# Substitutions in a minibinder against a phage major tail tube protein

The target is a phage major tail tube protein from Thiomicrorhabdus.

Target sequence: MSENILKDFNVAVDGKGYAGMATELVLPKLDIVTEDIRAAGMDTSEAVDMGMEPMEAEITLSGYDVALLKLWGVNGGSVPLTARGGLQSEDGTVKAVAVNLQGKMVGLDMATWKPGELNPKKMKMKVKYYKLTIDGDEIIEIDVPNMVRKIGGVDQLAEIRAALGL

Starting binder sequence: SRTFAEEAFEAIEEAADEISPEELREARAFVRELAEQPDPPSESPRASRRILAEFVERNPRVGHIAGRLANLLIKRLLFGDQ

Structure prediction before any mutation:
């Protein structure tokens, strides 16, 4: 499996809940560029633009919502998305999963509209902030504008950020 | 149908020419330690986070491998081994 797809979750986008409408969330992948001596390959003007490939997330919708559609291409900065779910293991225990994203809604992939058909809609978010928490343990936290990249709770960019006075 | 260990070792071997022998050894040891963790759901995220933190602290410059291994670990923590 090449993607991390969260299902059976409750999502809110820009403060509005979309539980009966959001069916899948593709989590951002961590694609880190390795060629720089400074683990992040960073310029002083924008953090980490050489250290990671751009993060993207994708939400799949089962219906139509005008408020979500208005977020495409609209000025206004980052849009927060939160997703929460309980993932049940085969032994019956449940892991509490929380995902916090911030970014721009940038893509819409709509199939041909036909009367009487349910056509899933996919919206892409260009992610600038990503936090994944499982049973209260923060596994990932990435904040591109603020030069934060925590993996396992350890910030890979702390020394570089400190050197830049940030 | 593939376990975390199988996928993770494959990812490391695919990158073997791109990293130092020392980094390769550290990555293989990290995968082995994670693969040896028992997978009771209540303890797996905490132990895995600790092991991941140690790997990242010791290998701040193995970025692309750290990213690939983190992606696989997240998959394991969310869905278990298949």
């Amino acid at each position: 499996m090449s993607e991390n797809i969260l299902k059976d979750f409750n999502v809110a986008v820009d403060g509005k809940g979309y539980a009966g409408m959001a069916t899948e969330l593709v989590l951002p992948k961590l694609d880190i560029v390795t060629e720089d001596i400074r683990a992040a390959g960073m310029d002083t003007s924008e953090a980490v633009d050489m250290g990671m490939e751009p993060m993207e997330a994708e939400i799949t919708l089962s219906g139509y919502d005008v408020a979500l559609l208005k977020l495409w291409g609209v000025n206004g900065g980052s849009v927060p998305l939160t997703a929460r779910g309980g993932l049940q293991s085969e032994d019956g225990t449940v892991k509490a999963v929380a995902v916090n994203l911030q970014g721009k809604m940038v893509g819409l992939d709509m199939a041909t509209w036909k009367p009487g058909e349910l056509n899933p809609k996919k919206m892409k978010m260009k992610v600038k902030y990503y936090k994944l928490t499982i049973d209260g343990d923060e596994i990932i936290e990435i904040d591109v504008p603020n030069m934060v990249r925590k993996i396992g709770g350890v910030d890979q960019l702390a020394e570089i950020r400190a050197a830049l006075g940030l | 149908s593939r376990t975390f260990a199988e996928e993770a070792f494959e990812a490391i071997e695919e990158a073997a020419d791109e990293i130092s022998p020392e980094e390769l050894r550290e990555a293989r040891a990290f995968v082995r330690e994670l693969a040896e963790q028992p997978d009771p759901p209540s303890e797996s995220p905490r132990a895995s986070r600790r092991i991941l933190a140690e790997f990242v602290e010791r290998n701040p410059r193995v970025g692309h491998i750290a990213g690939r291994l983190a992606n696989l670990l997240i998959k394991r923590l969310l869905f278990g081994d298949q």

All structures and binding effects described here are computed predictions, not experimental measurements.

## E57R/G67R

The first variant puts arginines in binder helices 3 and 4. The starting design has no reliably modelled position on the target, so E57 and G67 have no known partners. With E57R/G67R present, the binder's hold is predicted to loosen. The variant cannot be placed either, leaving no contacts to explain the result.

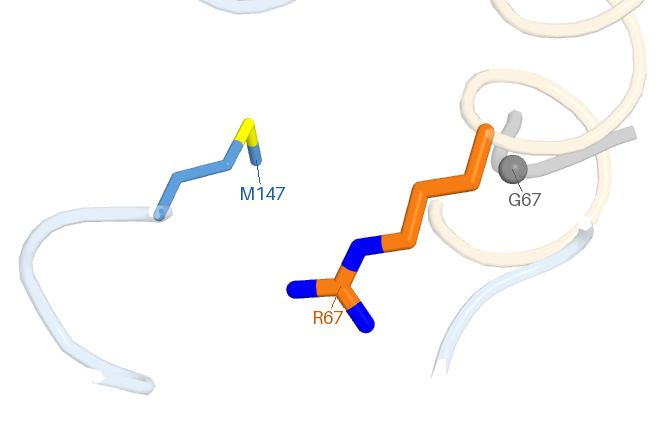
G67R near target M147, with the old binder laid onto the new pose, the old residue gray, the new side chain orange and the target blue. In every panel, a dashed line is a polar contact in that particular model; some don't hold up in repeat predictions, and the text doesn't count them.

## L52N

L52, a helix 3 leucine with no assignable contacts, becomes a polar asparagine. The binder bearing L52N is expected to stick worse than the running best, still the starting design. Its placement remains uncertain, but asparagine is less hydrophobic and a poorer helix former, and either property could matter.

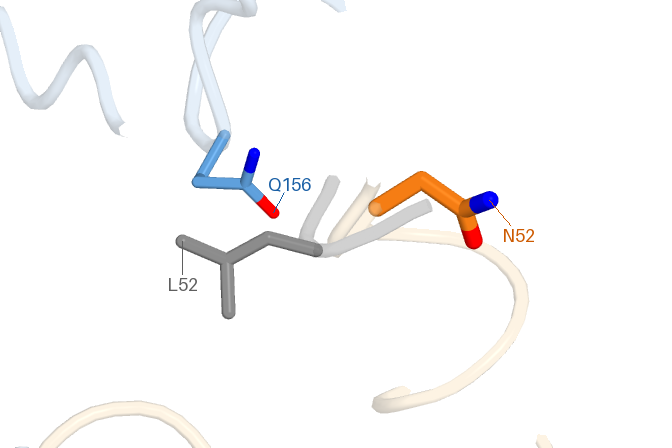
L52N near target Q156, with the old binder laid onto the new pose.

## R49K

R49K keeps the positive charge at another helix 3 position with unknown partners. The predicted grip tightens, and this variant becomes the running best. A defined complex now appears, with binder K49 against target D137, E138, I139 and G152. Both residues complement an acidic patch, so lysine's smaller charged group may simply fit better.

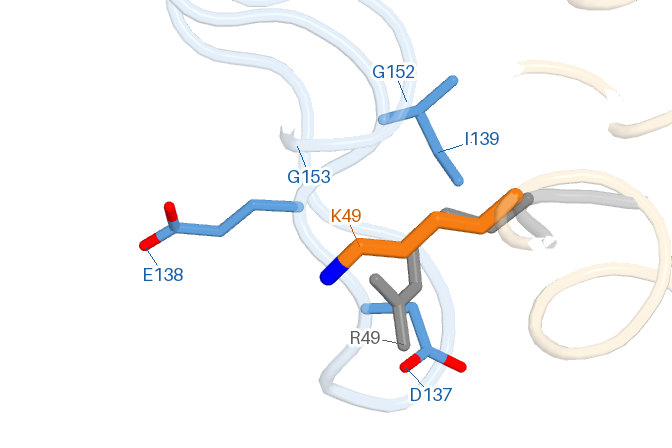
R49K with target D137, E138, I139, G152 and G153.

## R68I/N71Q

In binder helix 4, R68 grazes target L30, while N71 rests on target K29 and L30 and hydrogen-bonds to the L30 backbone. With R68I/N71Q, the modelled hold loosens greatly. No dependable binding arrangement remains. Glutamine's extra length may disturb the amide's fit, but the two substitutions cannot be separated here.

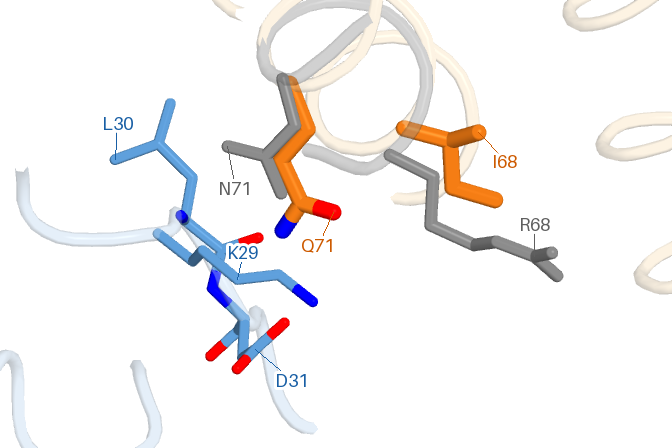
R68I/N71Q laid onto the earlier design's pose, beside target K29, L30 and D31.

## A53D/F79M

Binder A53, in helix 3, lightly touches target I151, G152 and V154, and F79, in helix 4, lies against target N4 and I5. The binder bearing A53D/F79M is predicted to stick far worse than the running best. Its position becomes uncertain. A charge beside a nonpolar patch, the loss of an aromatic ring, or both could be responsible.

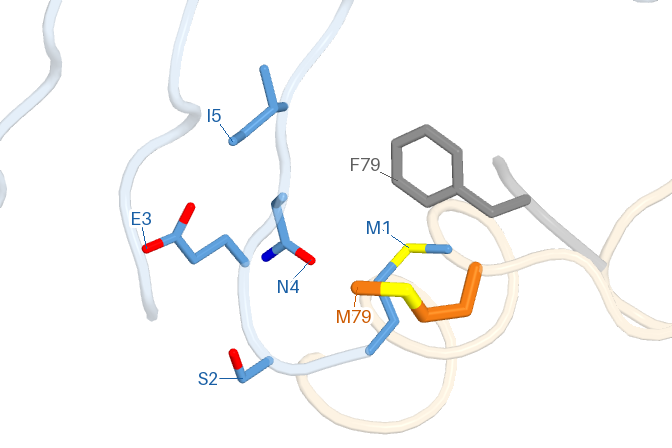
F79M laid onto the earlier design's pose, beside target residues M1 through I5.

## P40G/E43G

Two binder loop residues without steady target contacts become glycine. The computed grip tightens, and P40G/E43G is carried forward with R49K. The backbone of binder G43 hydrogen-bonds to target K95, and binder P41 settles onto target L87, Q88 and S89. Meanwhile, binder L78 loses its packing with target L87, and binder F79 with target I5. Glycine's flexibility plausibly lets the loop reach the target, though neither substitution can take the credit alone.

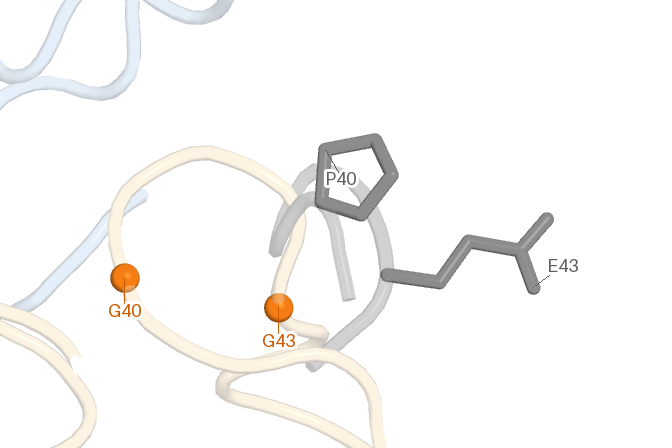
P40G/E43G, with the old binder laid onto the new pose and no target residue near enough to draw.

## A47E/G63S

Binder A47, in helix 3, has no steady partner, and G63, in helix 4, brushes target I32 and Q156. With A47E/G63S present, the predicted hold stays about the same, so the running best is unchanged. Binder E47 finds no lasting contact, and S63 adds only a light touch on target R149. Binder F79 regains target I5 while binder N71 loses target M1, perhaps an even trade.

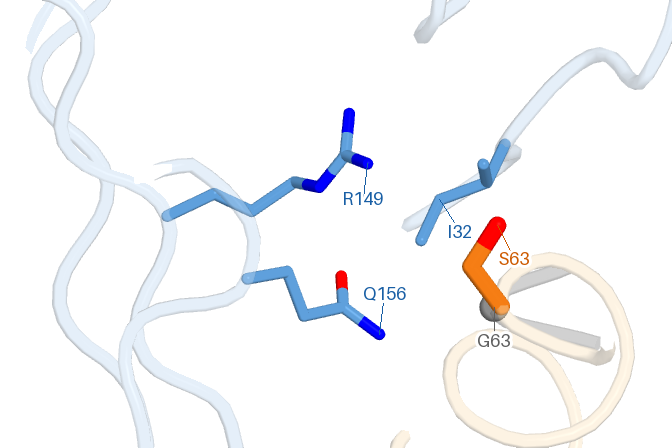
G63S with target I32, R149 and Q156.

## I74V/K75Y

In binder helix 4, I74 nestles against target L132 and I140, and K75 hydrogen-bonds to target S2. The binder bearing I74V/K75Y is expected to stick far worse than the running best. V74 keeps the same partners with a smaller side chain, and Y75 contacts target S2 without the hydrogen bond.

Farther away, binder P41 loses its packing with target L87, Q88 and S89. Binder S42 gains a backbone hydrogen bond to target K95, and binder K49 bonds to the target E138 backbone and contacts I139. These gains apparently cannot offset the losses, and either substitution may be the cause.

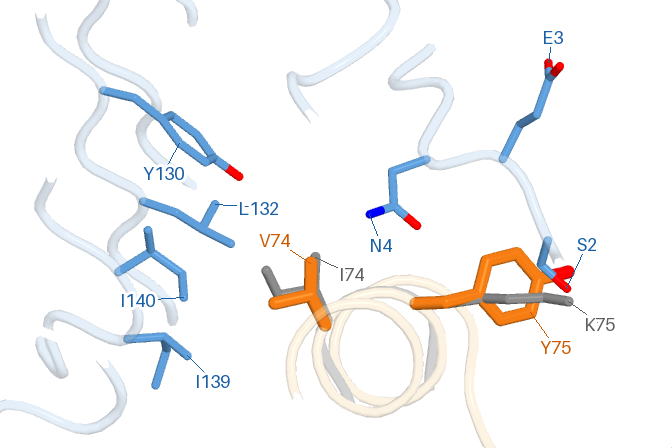
I74V/K75Y with target S2, E3, N4, Y130, L132, I139 and I140.

## A53I/E57W

A53I/E57W puts bulkier, hydrophobic side chains in binder helix 3, where A53 skims target I151, G152 and V154 and E57 leans on V154. The predicted grip weakens sharply. The complex is no longer well defined. Even a nonpolar patch needs a matching shape, and the added bulk may hold the helix away.

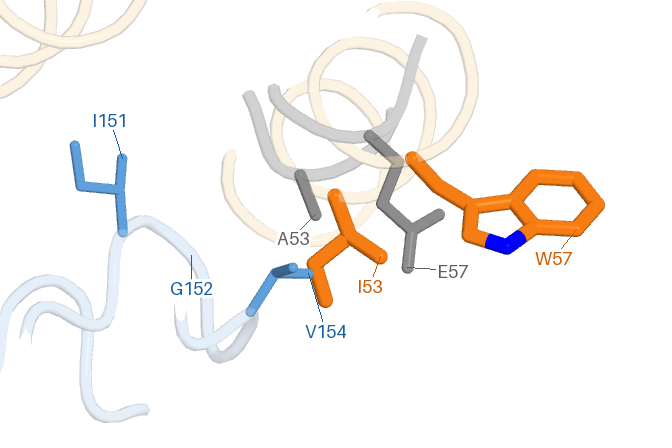
A53I/E57W with target I151, G152 and V154.

## A53K

Here binder A53 alone changes, placing lysine beside the same target patch. With A53K present, the hold is predicted to loosen greatly. Again the binder cannot be reliably placed. Variants with acidic, hydrophobic and basic replacements all fare badly, suggesting that alanine's small size is what matters, although only lysine is tested alone.

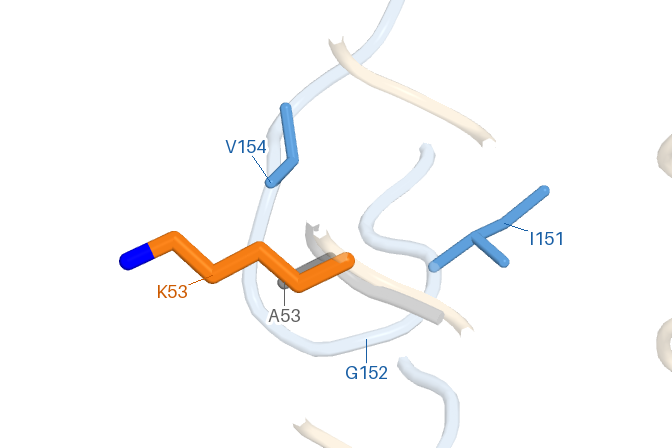
A53K with target I151, G152 and V154.

## A66S

Binder A66, in helix 4, makes glancing contact with target I151 and Q156, and serine adds just a hydroxyl. The binder bearing A66S is modelled as sticking far worse than the running best. No trustworthy pose survives. Such light contacts do not explain so large an effect; the hydroxyl may be poorly accommodated, or serine may destabilize the helix.

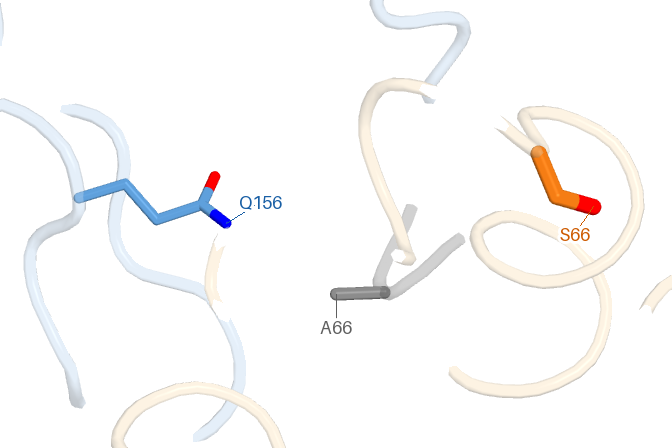
A66S laid onto the earlier design's pose, beside target Q156.

## P45N

P45N replaces a proline early in binder helix 3 that sits against target K95 and I134. The computed grip becomes much looser. The binder loses its defined placement, possibly because the proline ring both supplies nonpolar surface and restrains the backbone next to the loop.

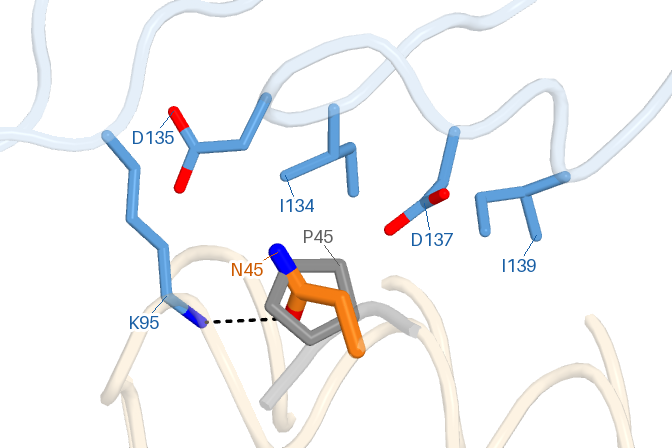
P45N with target K95, I134, D135, D137 and I139.

## G63S/H64R

In binder helix 4, G63 brushes target I32 and Q156, and H64 rests on target I32 and T34. Provided G63S/H64R is present, the hold is predicted to tighten, and both substitutions join the running best.

Binder S63 and R64 each pack against target I32 and use their backbones to hydrogen-bond to target E35. The serine hydroxyl also bonds to target E35 and Q156, and binder F79 recovers target I5. G63S makes none of these hydrogen bonds when paired with A47E, so arginine's positive charge may help draw in the glutamate. H64R is not tested alone, however.

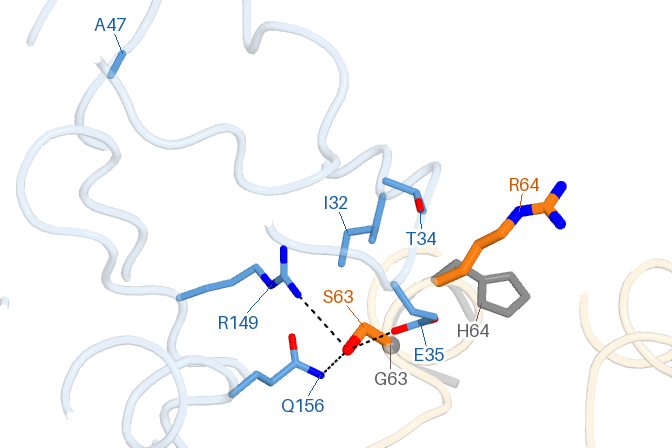
G63S/H64R with target I32, T34, E35, A47, R149 and Q156.

## N71Q

Binder N71 contacts target K29 and L30, hydrogen-bonds to the L30 backbone, and bonds through its own backbone to target N4. The binder bearing N71Q is predicted to stick worse than the running best. Q71 retains the K29 contact and the L30 hydrogen bond, but loses the L30 packing and the N4 bond. Binder S63 and R64 also lose their bonds to target E35, with S63 bonding to target D49 instead. The extra methylene may shift helix 4.

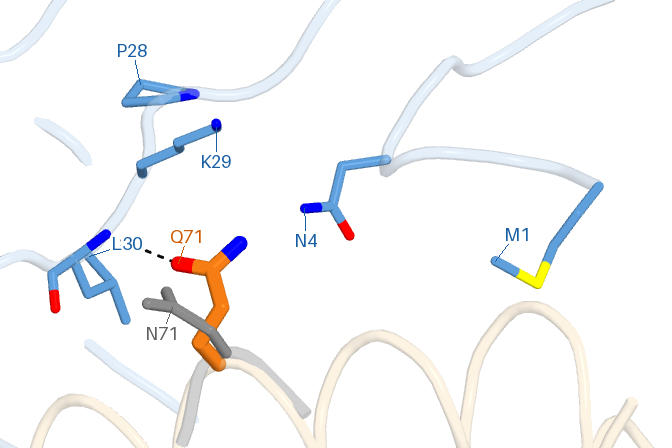
N71Q with target M1, N4, P28, K29 and L30.

## E57R

E57R reverses the charge of a binder helix 3 residue lying against target V154. The expected grip is greatly loosened. The pose becomes uncertain, which a contact with valine does not readily explain. Glutamate might help stabilize the binder's own arginine-rich helix.

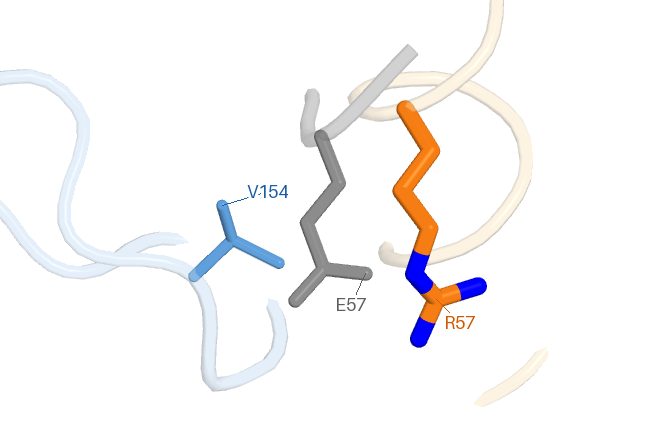
E57R with target V154.

## S42D

Binder S42, in the loop, only just reaches target S89 and K95. With S42D present, the modelled hold loosens greatly. D42 keeps those faint contacts and gains no salt bridge to K95, while the distant bonds from binder S63 and R64 to target E35 disappear. Local contacts do not explain the loss; the whole binder may sit differently.

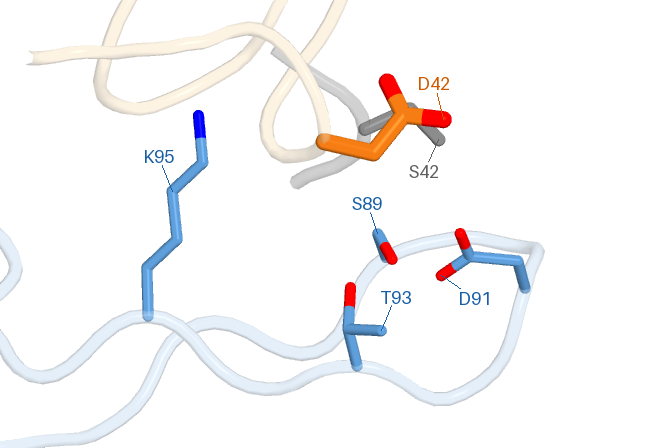
S42D with target S89, D91, T93 and K95.

## S42D/N71Q

This variant changes both binder S42, beside target S89 and K95, and binder N71, which engages target N4, K29 and L30. The binder bearing S42D/N71Q is predicted to stick far worse than the running best. Each substitution alone leaves a defined complex, but the pair does not, suggesting that disturbances at separate sites compound.

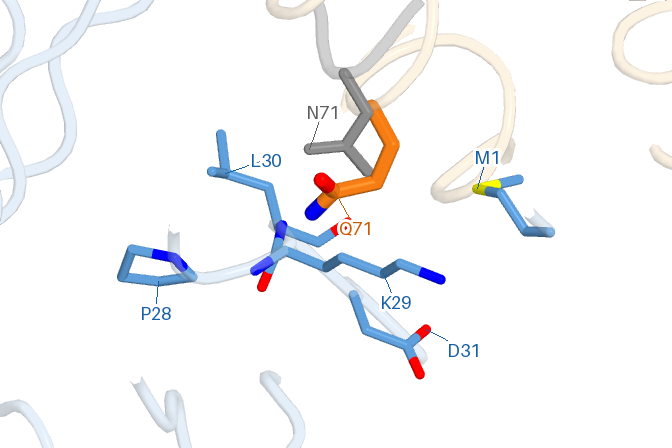
N71Q in the S42D/N71Q variant, laid onto the earlier design's pose beside target M1, P28, K29, L30 and D31.

## K49R

K49R restores the starting arginine where binder K49 meets target D137, E138 and G152. The predicted grip loosens, so lysine stays. R49 contacts target D137 and G152 and hydrogen-bonds to the E138 backbone. Binder S63 gains a bond to target D49, but both S63 and R64 release target E35. Accommodating the larger side chain may cost better interactions elsewhere.

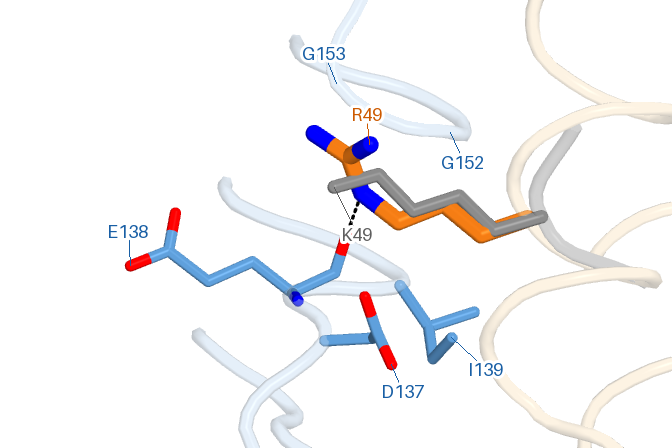
K49R with target D137, E138, I139, G152 and G153.

## P40G/E43G/R49K/G63S/H64R

The best design overall carries these five substitutions. It has a confidently modelled interface and is predicted to bind far better than the start.

Final binder sequence: SRTFAEEAFEAIEEAADEISPEELREARAFVRELAEQPDGPSGSPRASKRILAEFVERNPRVSRIAGRLANLLIKRLLFGDQ

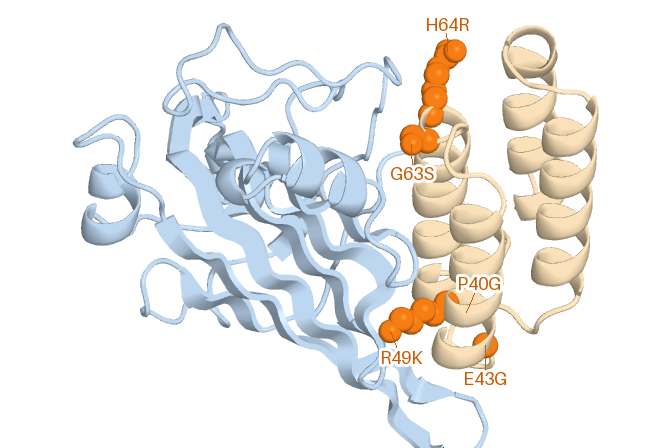
The whole final complex, with the target pale blue, the binder pale orange and side chains that differ from the start as orange spheres.

The predictions favor a binder loop with glycines at 40 and 43, P41 against target L87 through S89, and backbone hydrogen bonds to target K95. In binder helix 3, they favor proline at 45, lysine at 49 beside target D137 and E138, a small alanine at 53 and glutamate at 57. Nonpolar binder L52 and V56 cover the patch around target I151.

In binder helix 4, the predictions favor S63 and R64 together at target I32 and E35, alanine at 66, and asparagine's short amide at 71 for the target L30 backbone. Hydrophobic binder I74, L77 and L78 cover target V97, L132, I134, I139 and I140, while binder K75 and F79 engage the target's N-terminal residues. None of these five is varied alone, so their roles rest mainly on modelled contacts.

The predictions argue against larger side chains at binder position 53, aspartate at 42, asparagine at 45 or 52, and arginine at 57. They also disfavor the seemingly mild K49R, A66S and N71Q, suggesting that this surface needs side chains of closely matched size as well as suitable chemistry.